# Fitting an antibody to a YdhG-like domain

The surface this antibody Fv covers is a patch of strands and loops on a bacterial YdhG-like domain-containing protein, where hydrophobic side chains lie among lysines and arginines. Nothing here is measured in a laboratory: the structures are predicted, and each outcome is a computed judgment of the interface.

Target sequence: MTAKRAPNSATASKNITKRIQELGDWRGETLAWVRQVIHDADPEIQEEWKWMGTPVWSHDGGVCTGESYKQVVKLTFFRGASLQDPRKLFNSSLEGNTRRAIDIRAGEKLNEAAFKKLIRAAVAANSAATRASTSGGRSGRRSPT

Starting design: VH: EVQLQQSGAELVRPGALVKLSCKASGFTIDRSAIHWVKQRPEQGLELIGWIFLDRGAIIYDPKFQDKASITADTSSNTAYLQLSSLTSEDTAVYYCARNAFMDLDYWGQGTTLTVSS VL: DIKMTQSPSSMSASLGESVTITCKASRDVSKSVSWYQQKPWKSPKTLIYYGNYLDDGVPSRFSGSGSGQDYSLTISSLESDDTATYYCLQDKSLLFTFGSGTKLELK

Predicted starting complex, target first:
């Protein structure tokens, strides 16, 4: 019935807007800001609604999630372990093989310029992995140490 | 360390009701979706449904909508699967699993339910 | 609902060989596919997530590929420890569905 249709990009964007409004507190405000900064960093970014109703931003693959919890907004970066992060925005999931995350709590703000650079780096990593995969190249995945 | 510890094996009669538990440690159960998965003897894996307390969501596969009831209790950090009107088709191993948004990254050890008439 | 058609249902192979297991989704799942290994009497374990990302602690001889409706898991340089049943899972929709499984035995 209602589960017969998968969301498309336009539907995903409506769901993300609805989720932001439904949160109704600092988490909604944070997600709205994150969403705008991601779009400013990459106007070609695609929005998805995946994994039990979670915002996902993608370009040539997953860039990051926008997870909302009671006390945290969490941005999980699919390829975070391979990204340069000189401003140390990643503060969660630091032991992960490929994933890294940014936990944002009430009253916290990300450095906007650093976050944009991180988004662009994530997109670039996706594009590099896509070229390697289609040309028969090796996986770009490595365990961080 | 993340762990999901499931309740022990159950032997029950047809028509009965059973409640299986899945206790989380290493994370708070409301921060993740907890999925329940059925595996009948020598058969594959089948989703029953999932609960995500932090989002106020409980979702069932339509096949299990009248069979299963999924709940969770944050004070005990435990998720529950209740199965009603049991038949031999309900004989299976039941797993709980944590969803990390991209995969089911931690699984309980499974609970064997045997419905014997 | 999204159906995952997994093949083959079983296979035998020798140590050191390479094998490929496939899953076809009934519609585009946009790389929202993960692969699980289940050894006898054990719970499943993640190998691959989001189509081709290798999970923590999984050897690099496991690899995932695919897009759209067509996905595969390749195991190169088979070891005796690889005897198991393998499942794909789509998580594009809120109602996850598993493939029917592939039982791999080493000769």
């Amino acid at each position: 019935m209602t589960a017969k249709r998968a969301p498309n990009s336009a539907t995903a964007s409506k769901n993300i807007t609805k989720r932001i409004q439904e949160l109704g507190d600092w988490r909604g405000e944070t997600l709205a800001w994150v969403r705008q900064v991601i779009h400013d960093a990459d106007p070609e970014i695609q929005e998805e609604w995946k994994w039990m109703g979670t915002p996902v931003w993608s370009h040539d693959g997953g860039v990051c999630t926008g997870e909302s919890y009671k006390q945290v907004v969490k941005l999980t970066f699919f390829r975070g372990a391979s990204l340069q992060d000189p401003r140390k925005l990643f503060n969660s999931s630091l032991e992960g093989n490929t994933r890294r995350a940014i936990d944002i709590r009430a009253g916290e703000k990300l450095n906007e310029a650093a976050f944009k650079k991180l988004i662009r780096a994530a997109v670039a990593a996706n594009s590099a992995a896509t070229r390697a995969s289609t040309s028969g190249g090796r996986s770009g995945r490595r365990s961080p140490t | 360390e993340v762990q999901l510890q499931q309740s022990g094996a159950e032997l029950v009669r047809p028509g009965a009701l059973v409640k299986l538990s899945c206790k989380a440690s290493g994370f708070t159960i409301d921060r993740s979706a907890i999925h329940w998965v059925k595996q009948r003897p020598e058969q594959g894996l089948e989703l029953i449904g999932w609960i995500f307390l932090d989002r106020g969501a409980i979702i069932y596969d339509p096949k299990f909508q009248d069979k299963a009831s999924i709940t969770a209790d944050t004070s005990s950090n435990t998720a529950y699967l209740q199965l009603s009107s049991l038949t031999s088709e309900d004989t299976a191993v039941y797993y709980c699993a944590r969803n990390a948004f991209m995969d089911l990254d931690y699984w309980g050890q499974g609970t064997t339910l045997t419905v014997s008439s | 609902d999204i159906k995952m058609t997994q093949s083959p249902s079983s296979m035998s192979a020798s140590l050191g060989e390479s094998v490929t297991i496939t899953c076809k989704a009934s519609r585009d799942v946009s790389k929202s596919v993960s692969w699980y290994q289940q050894k006898p009497w054990k719970s499943p374990k993640t190998l691959i997530y989001y189509g081709n990302y290798l999970d923590d602690g999984v050897p690099s001889r496991f690899s995932g590929s695919g897009s759209g409706q067509d996905y595969s898991l390749t195991i190169s340089s088979l070891e005796s420890d690889d005897t198991a049943t393998y499942y794909c899972l789509q998580d594009k929709s809120l109602l996850f569905t598993f493939g029917s499984g592939t039982k791999l035995e080493l000769k």

Residues are numbered sequentially along each chain, not by an antibody convention. Each design is made from, and compared with, the best one so far, called the working design.

## The heavy-chain loops

What does heavy-chain Arg31Asp do in CDR-H1, where the arginine rests against target Tyr69?

Prediction: The replacement is favored by the calculation and enters the working design. The antibody shifts, and the aspartate keeps the tyrosine contact while hydrogen bonding to the backbone of target Lys70. An acid probably suits this lysine-bearing loop better than another positive charge does.

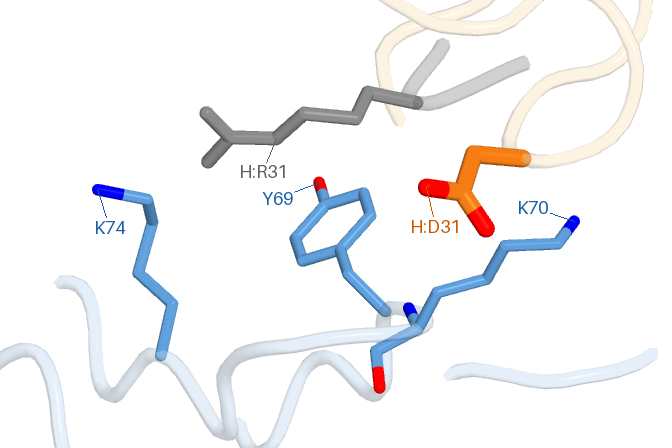
Heavy-chain Arg31Asp, with the old side chain gray, the new one orange, and target Tyr69, Lys70 and Lys74 blue. Throughout, dashed lines are the polar contacts of just the one model drawn; some don't hold up in repeat predictions, and the text doesn't count them.

In CDR-H3, heavy-chain Asn99 now lies against target Trp51. How does Asn99Phe fare?

Prediction: It is strongly favored and is carried forward. The phenylalanine meets the same tryptophan, and as the pose adjusts, the backbone of heavy-chain Phe101 gains a hydrogen bond to target Glu67. A broad nonpolar ring is likely a better partner for tryptophan than a small polar amide.

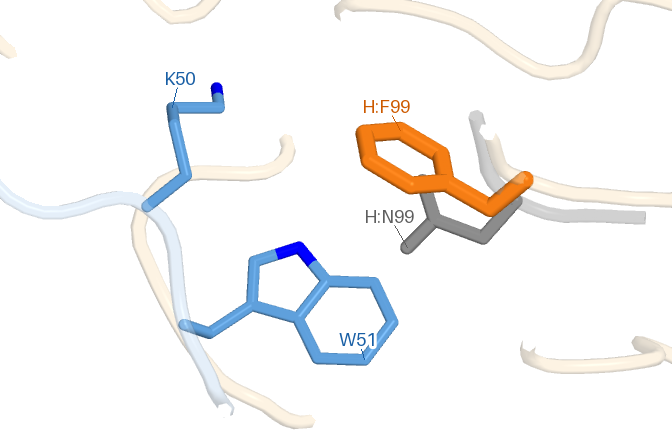
Heavy-chain Asn99Phe with target Lys50 and Trp51.

Heavy-chain Asp31 touches target Tyr69 and Lys70 and bonds to the lysine's backbone. What follows from Asp31Tyr?

Prediction: This is expected to be very damaging, so the aspartate stays. In a shifted pose, the new ring reaches only target Tyr69, and heavy-chain Asp30 loses its salt bridge to target Lys70. Aromatic packing apparently cannot make up for releasing that lysine.

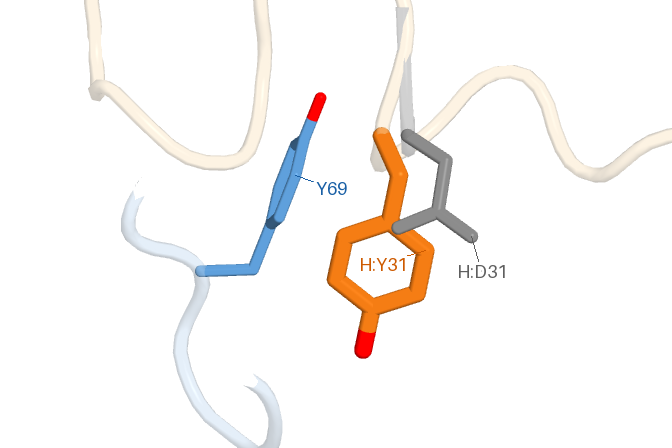
Heavy-chain Asp31Tyr beside target Tyr69, with the old binder laid onto the new pose.

What happens with heavy-chain Asp54Lys in CDR-H2, where the aspartate forms a salt bridge with target Arg19?

Prediction: The calculation strongly disfavors it, and it is dropped. The antibody cannot be placed reliably, so its new contacts are unknown. Repulsion is a plausible cause, since the lysine would join heavy-chain Arg55 near the positively charged target Arg19.

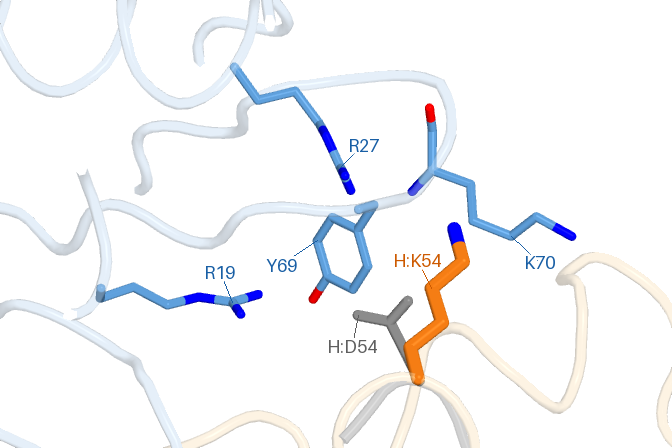
Heavy-chain Asp54Lys laid onto the earlier pose, with target Arg19, Arg27, Tyr69 and Lys70.

## Around target Phe78 and Tyr69

Light-chain Tyr53, in CDR-L2, leans on target Phe78 and Arg79 and hydrogen bonds to the backbone of target Gly62. What is the effect of Tyr53Asp?

Prediction: The design is heavily disfavored and set aside. The aspartate only grazes target Phe78, and the hydrogen bond disappears. Although an acid might seem a natural partner for the nearby arginine, this site appears to need the tyrosine's reach and ring.

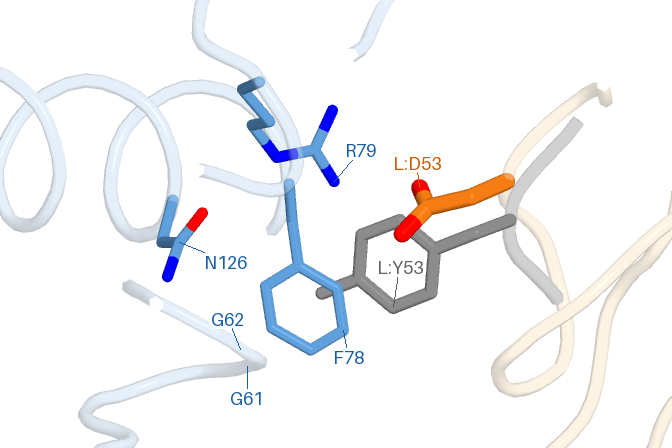
Light-chain Tyr53Asp with target Gly62, Phe78 and Arg79.

How does heavy-chain Asp31Arg fare, returning the starting residue to the spot where aspartate holds target Tyr69 and Lys70?

Prediction: The reversal is predicted to be very damaging and is not kept. The pose moves, and arginine, like tyrosine before it, touches only target Tyr69. This supports the idea that engaging target Lys70 is what matters here.

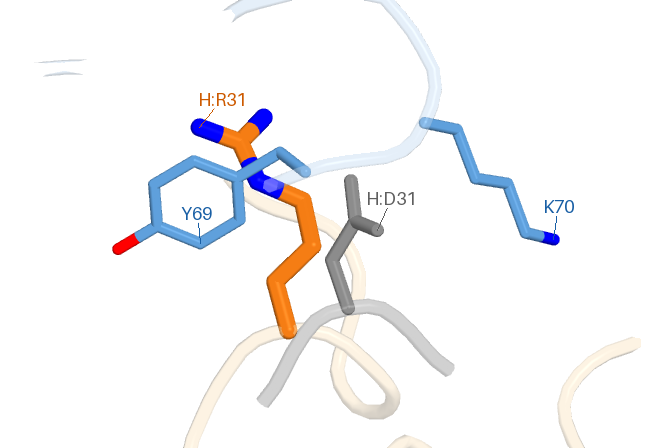
Heavy-chain Asp31Arg with target Tyr69 and Lys70.

What about heavy-chain Asp31Glu/light-chain Leu54Glu? The aspartate makes those same contacts, while the CDR-L2 leucine just brushes target Thr98.

Prediction: The pair is tolerated, with no clear change, and the working design stands. Heavy-chain Glu31 preserves the aspartate's packing and hydrogen bond, and light-chain Glu54 remains at the fringe. Either acid seems to serve at heavy-chain position 31, though glutamate is not tried alone.

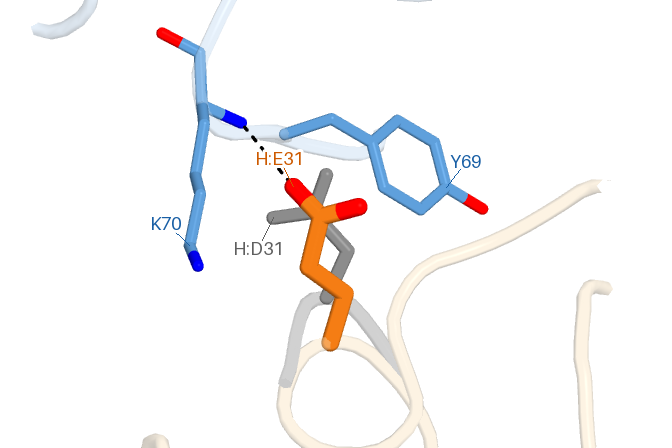
Heavy-chain Asp31Glu with target Tyr69 and Lys70.

## The light-chain loops

In CDR-L2, light-chain Tyr50 hydrogen bonds to target Glu48 and contacts target Phe78, while light-chain Asp55 forms a salt bridge with target Arg99. What comes of Tyr50Pro/Asp55Asn?

Prediction: Strongly disfavored by the calculation, the pair is discarded. The pose shifts, the proline loses the hydrogen bond and scarcely reaches target Phe78, and the asparagine offers a hydrogen bond in place of the salt bridge. Lost packing, lost charge or proline's constraint on the loop could each contribute.

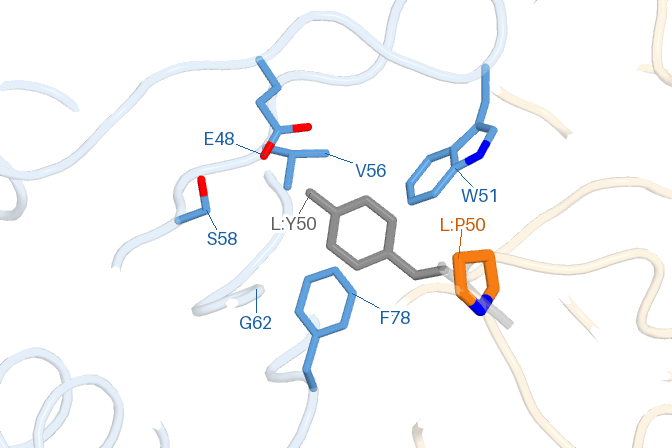
Light-chain Tyr50Pro with target residues including Glu48, Val56 and Phe78.

Light-chain Tyr53 spans target Gly62, Phe78 and Arg79, and light-chain Phe96 in CDR-L3 sits against target Trp51. How does Tyr53Phe/Phe96Ile compare?

Prediction: It is computed to be very damaging, and neither replacement is retained. The phenylalanine keeps the ring contacts but, lacking a hydroxyl, loses the bond to target Gly62. The isoleucine makes no lasting contact. Either loss might explain the result.

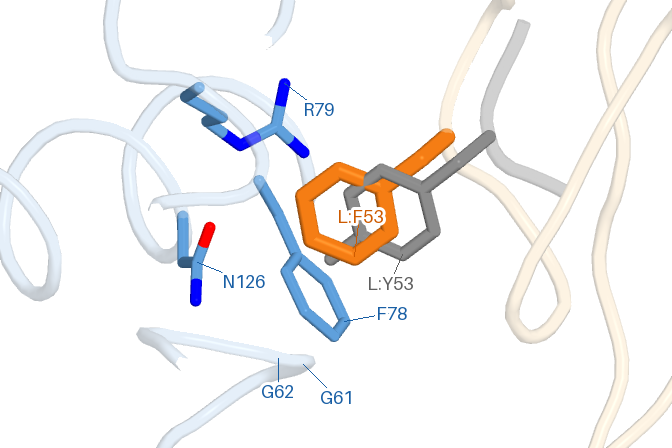
Light-chain Tyr53Phe with target Gly62, Phe78 and Arg79.

## Around target Lys50 to Thr54, and the rim

Heavy-chain Met102 in CDR-H3 nestles among target Lys50, Val56 and Phe78, whereas light-chain Ser30 in CDR-L1 has no regular partner. What does Met102Leu/Ser30Glu do?

Prediction: The pair is predicted to be advantageous, and both replacements join the working design. Leucine keeps the methionine's contacts and adds target Thr54, while the glutamate's backbone hydrogen bonds to target Lys50. A branched side chain may fit more snugly, and an acid may suit the lysine's surroundings, but their contributions cannot be separated.

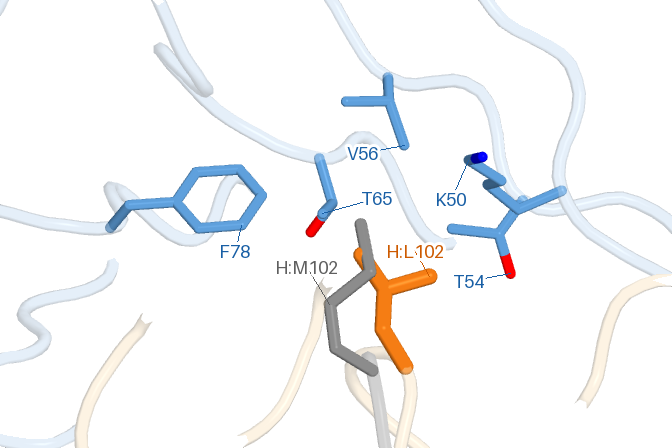
Heavy-chain Met102Leu with target Lys50, Thr54, Val56 and Phe78.

Light-chain Lys92, in CDR-L3, makes no consistent contact with the target. What is the result of Lys92Arg?

Prediction: The calculation is indifferent, so lysine remains. Arginine finds no steady partner either, and keeping the same charge outside the contact surface presumably alters little.

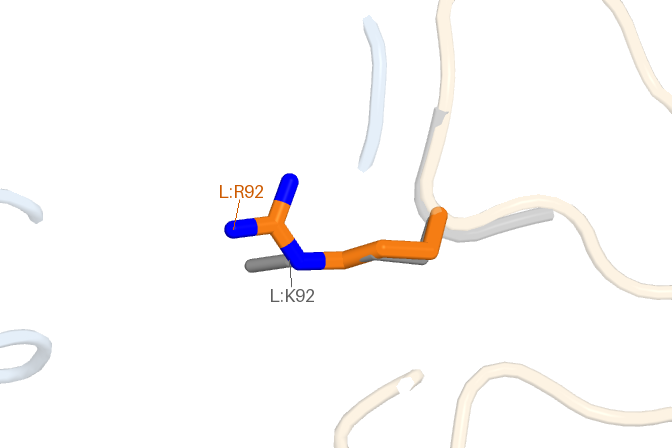
Light-chain Lys92Arg, with no target residue near enough to draw.

Heavy-chain Arg55, in CDR-H2, lies against target Met52 and hydrogen bonds to the backbone there and at target Gly53. Heavy-chain Leu102 touches target Lys50, Thr54, Val56 and Phe78. How does Arg55Lys/Leu102Met fare?

Prediction: This design is disfavored and is not adopted. Lysine keeps the packing but loses the backbone bonds, while still placing a positive charge near target Arg19. Methionine gives up target Thr54. Both losses are plausible causes.

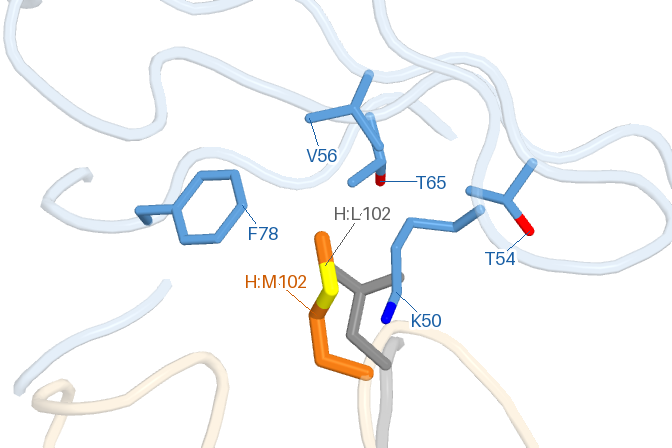
Heavy-chain Leu102Met with target Lys50, Thr54, Val56 and Phe78.

Heavy-chain Asp30 in CDR-H1 forms a salt bridge with target Lys70, and heavy-chain Trp50 in CDR-H2 covers target Trp51 and Met52. What follows from Asp30Trp/Trp50Gln?

Prediction: The combination is expected to be highly damaging and is left behind. The new tryptophan touches target Lys70 without pairing its charge, and the glutamine has no stable contact. As the antibody shifts, heavy-chain Ala33 and His35 leave target Trp51, and heavy-chain Phe52 leaves target Met52. The cost probably reflects this loosened packing, the missing salt bridge, or both.

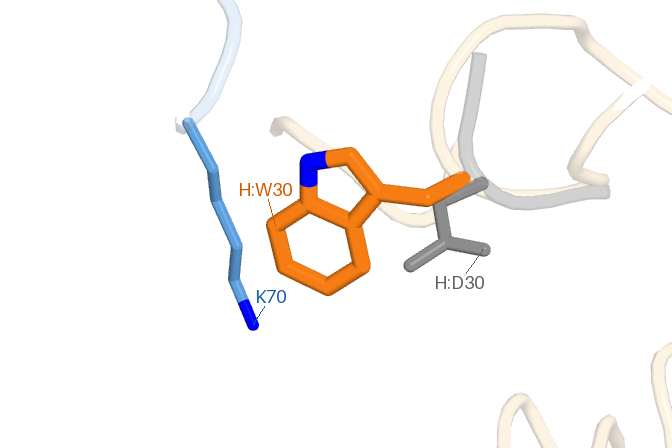
Heavy-chain Asp30Trp beside target Lys70, with the old binder laid onto the new pose.

What does heavy-chain Ile58Thr do at a CDR-H2 position with no persistent target contact?

Prediction: It is tolerated without clear gain, and isoleucine stays. Threonine does not engage the target either, which likely explains why the added polarity matters little.

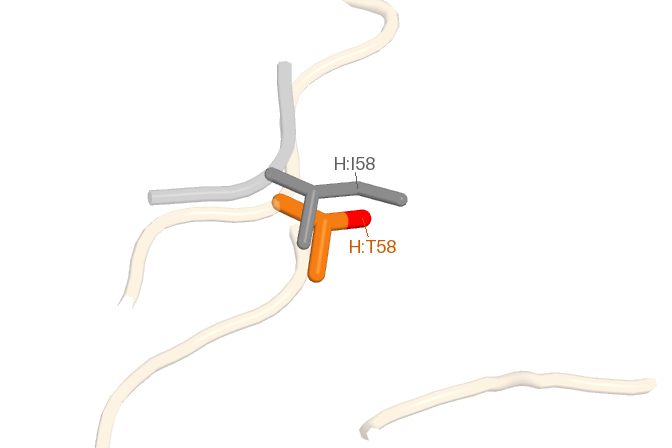
Heavy-chain Ile58Thr, with no target residue near enough to draw.

## The whole interface

The best design carries heavy-chain Arg31Asp/Asn99Phe/Met102Leu and light-chain Ser30Glu. The calculation strongly favors it over the start and models its interface with confidence.

Final design: VH: EVQLQQSGAELVRPGALVKLSCKASGFTIDDSAIHWVKQRPEQGLELIGWIFLDRGAIIYDPKFQDKASITADTSSNTAYLQLSSLTSEDTAVYYCARFAFLDLDYWGQGTTLTVSS VL: DIKMTQSPSSMSASLGESVTITCKASRDVEKSVSWYQQKPWKSPKTLIYYGNYLDDGVPSRFSGSGSGQDYSLTISSLESDDTATYYCLQDKSLLFTFGSGTKLELK

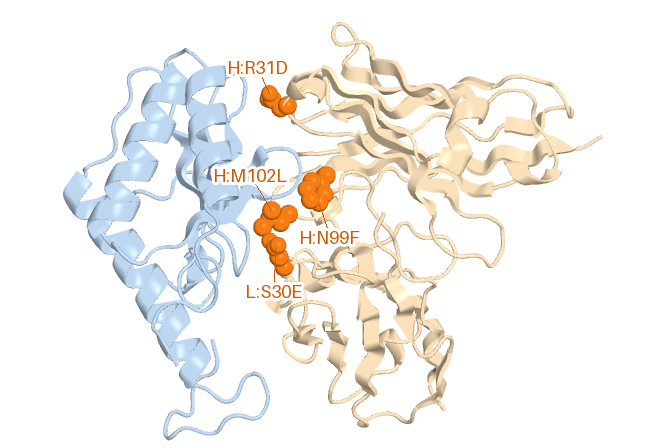
The final complex, with the target pale blue, the binder pale orange and side chains that differ from the start as orange spheres.

The predictions favor a binder that surrounds this target's hydrophobic residues with rings and meets its positive charges with acids. The clearest cases are phenylalanine at heavy-chain 99 against target Trp51, tyrosine at light-chain 53 against target Phe78, and acids at heavy-chain 31 and 54 for target Lys70 and Arg19, respectively.

Paired replacements give less certain support to heavy-chain Trp50 and light-chain Phe96 around target Trp51, and to heavy-chain Leu102 and light-chain Tyr50 beside target Phe78. The same holds for heavy-chain Arg55 along the target backbone, and for acids at heavy-chain 30 and light-chain 30 and 55.

The predictions discourage arginine or tyrosine at heavy-chain 31, lysine at heavy-chain 54, and trading contacting rings for smaller side chains. The replacements tried outside the contact surface bring no predicted benefit.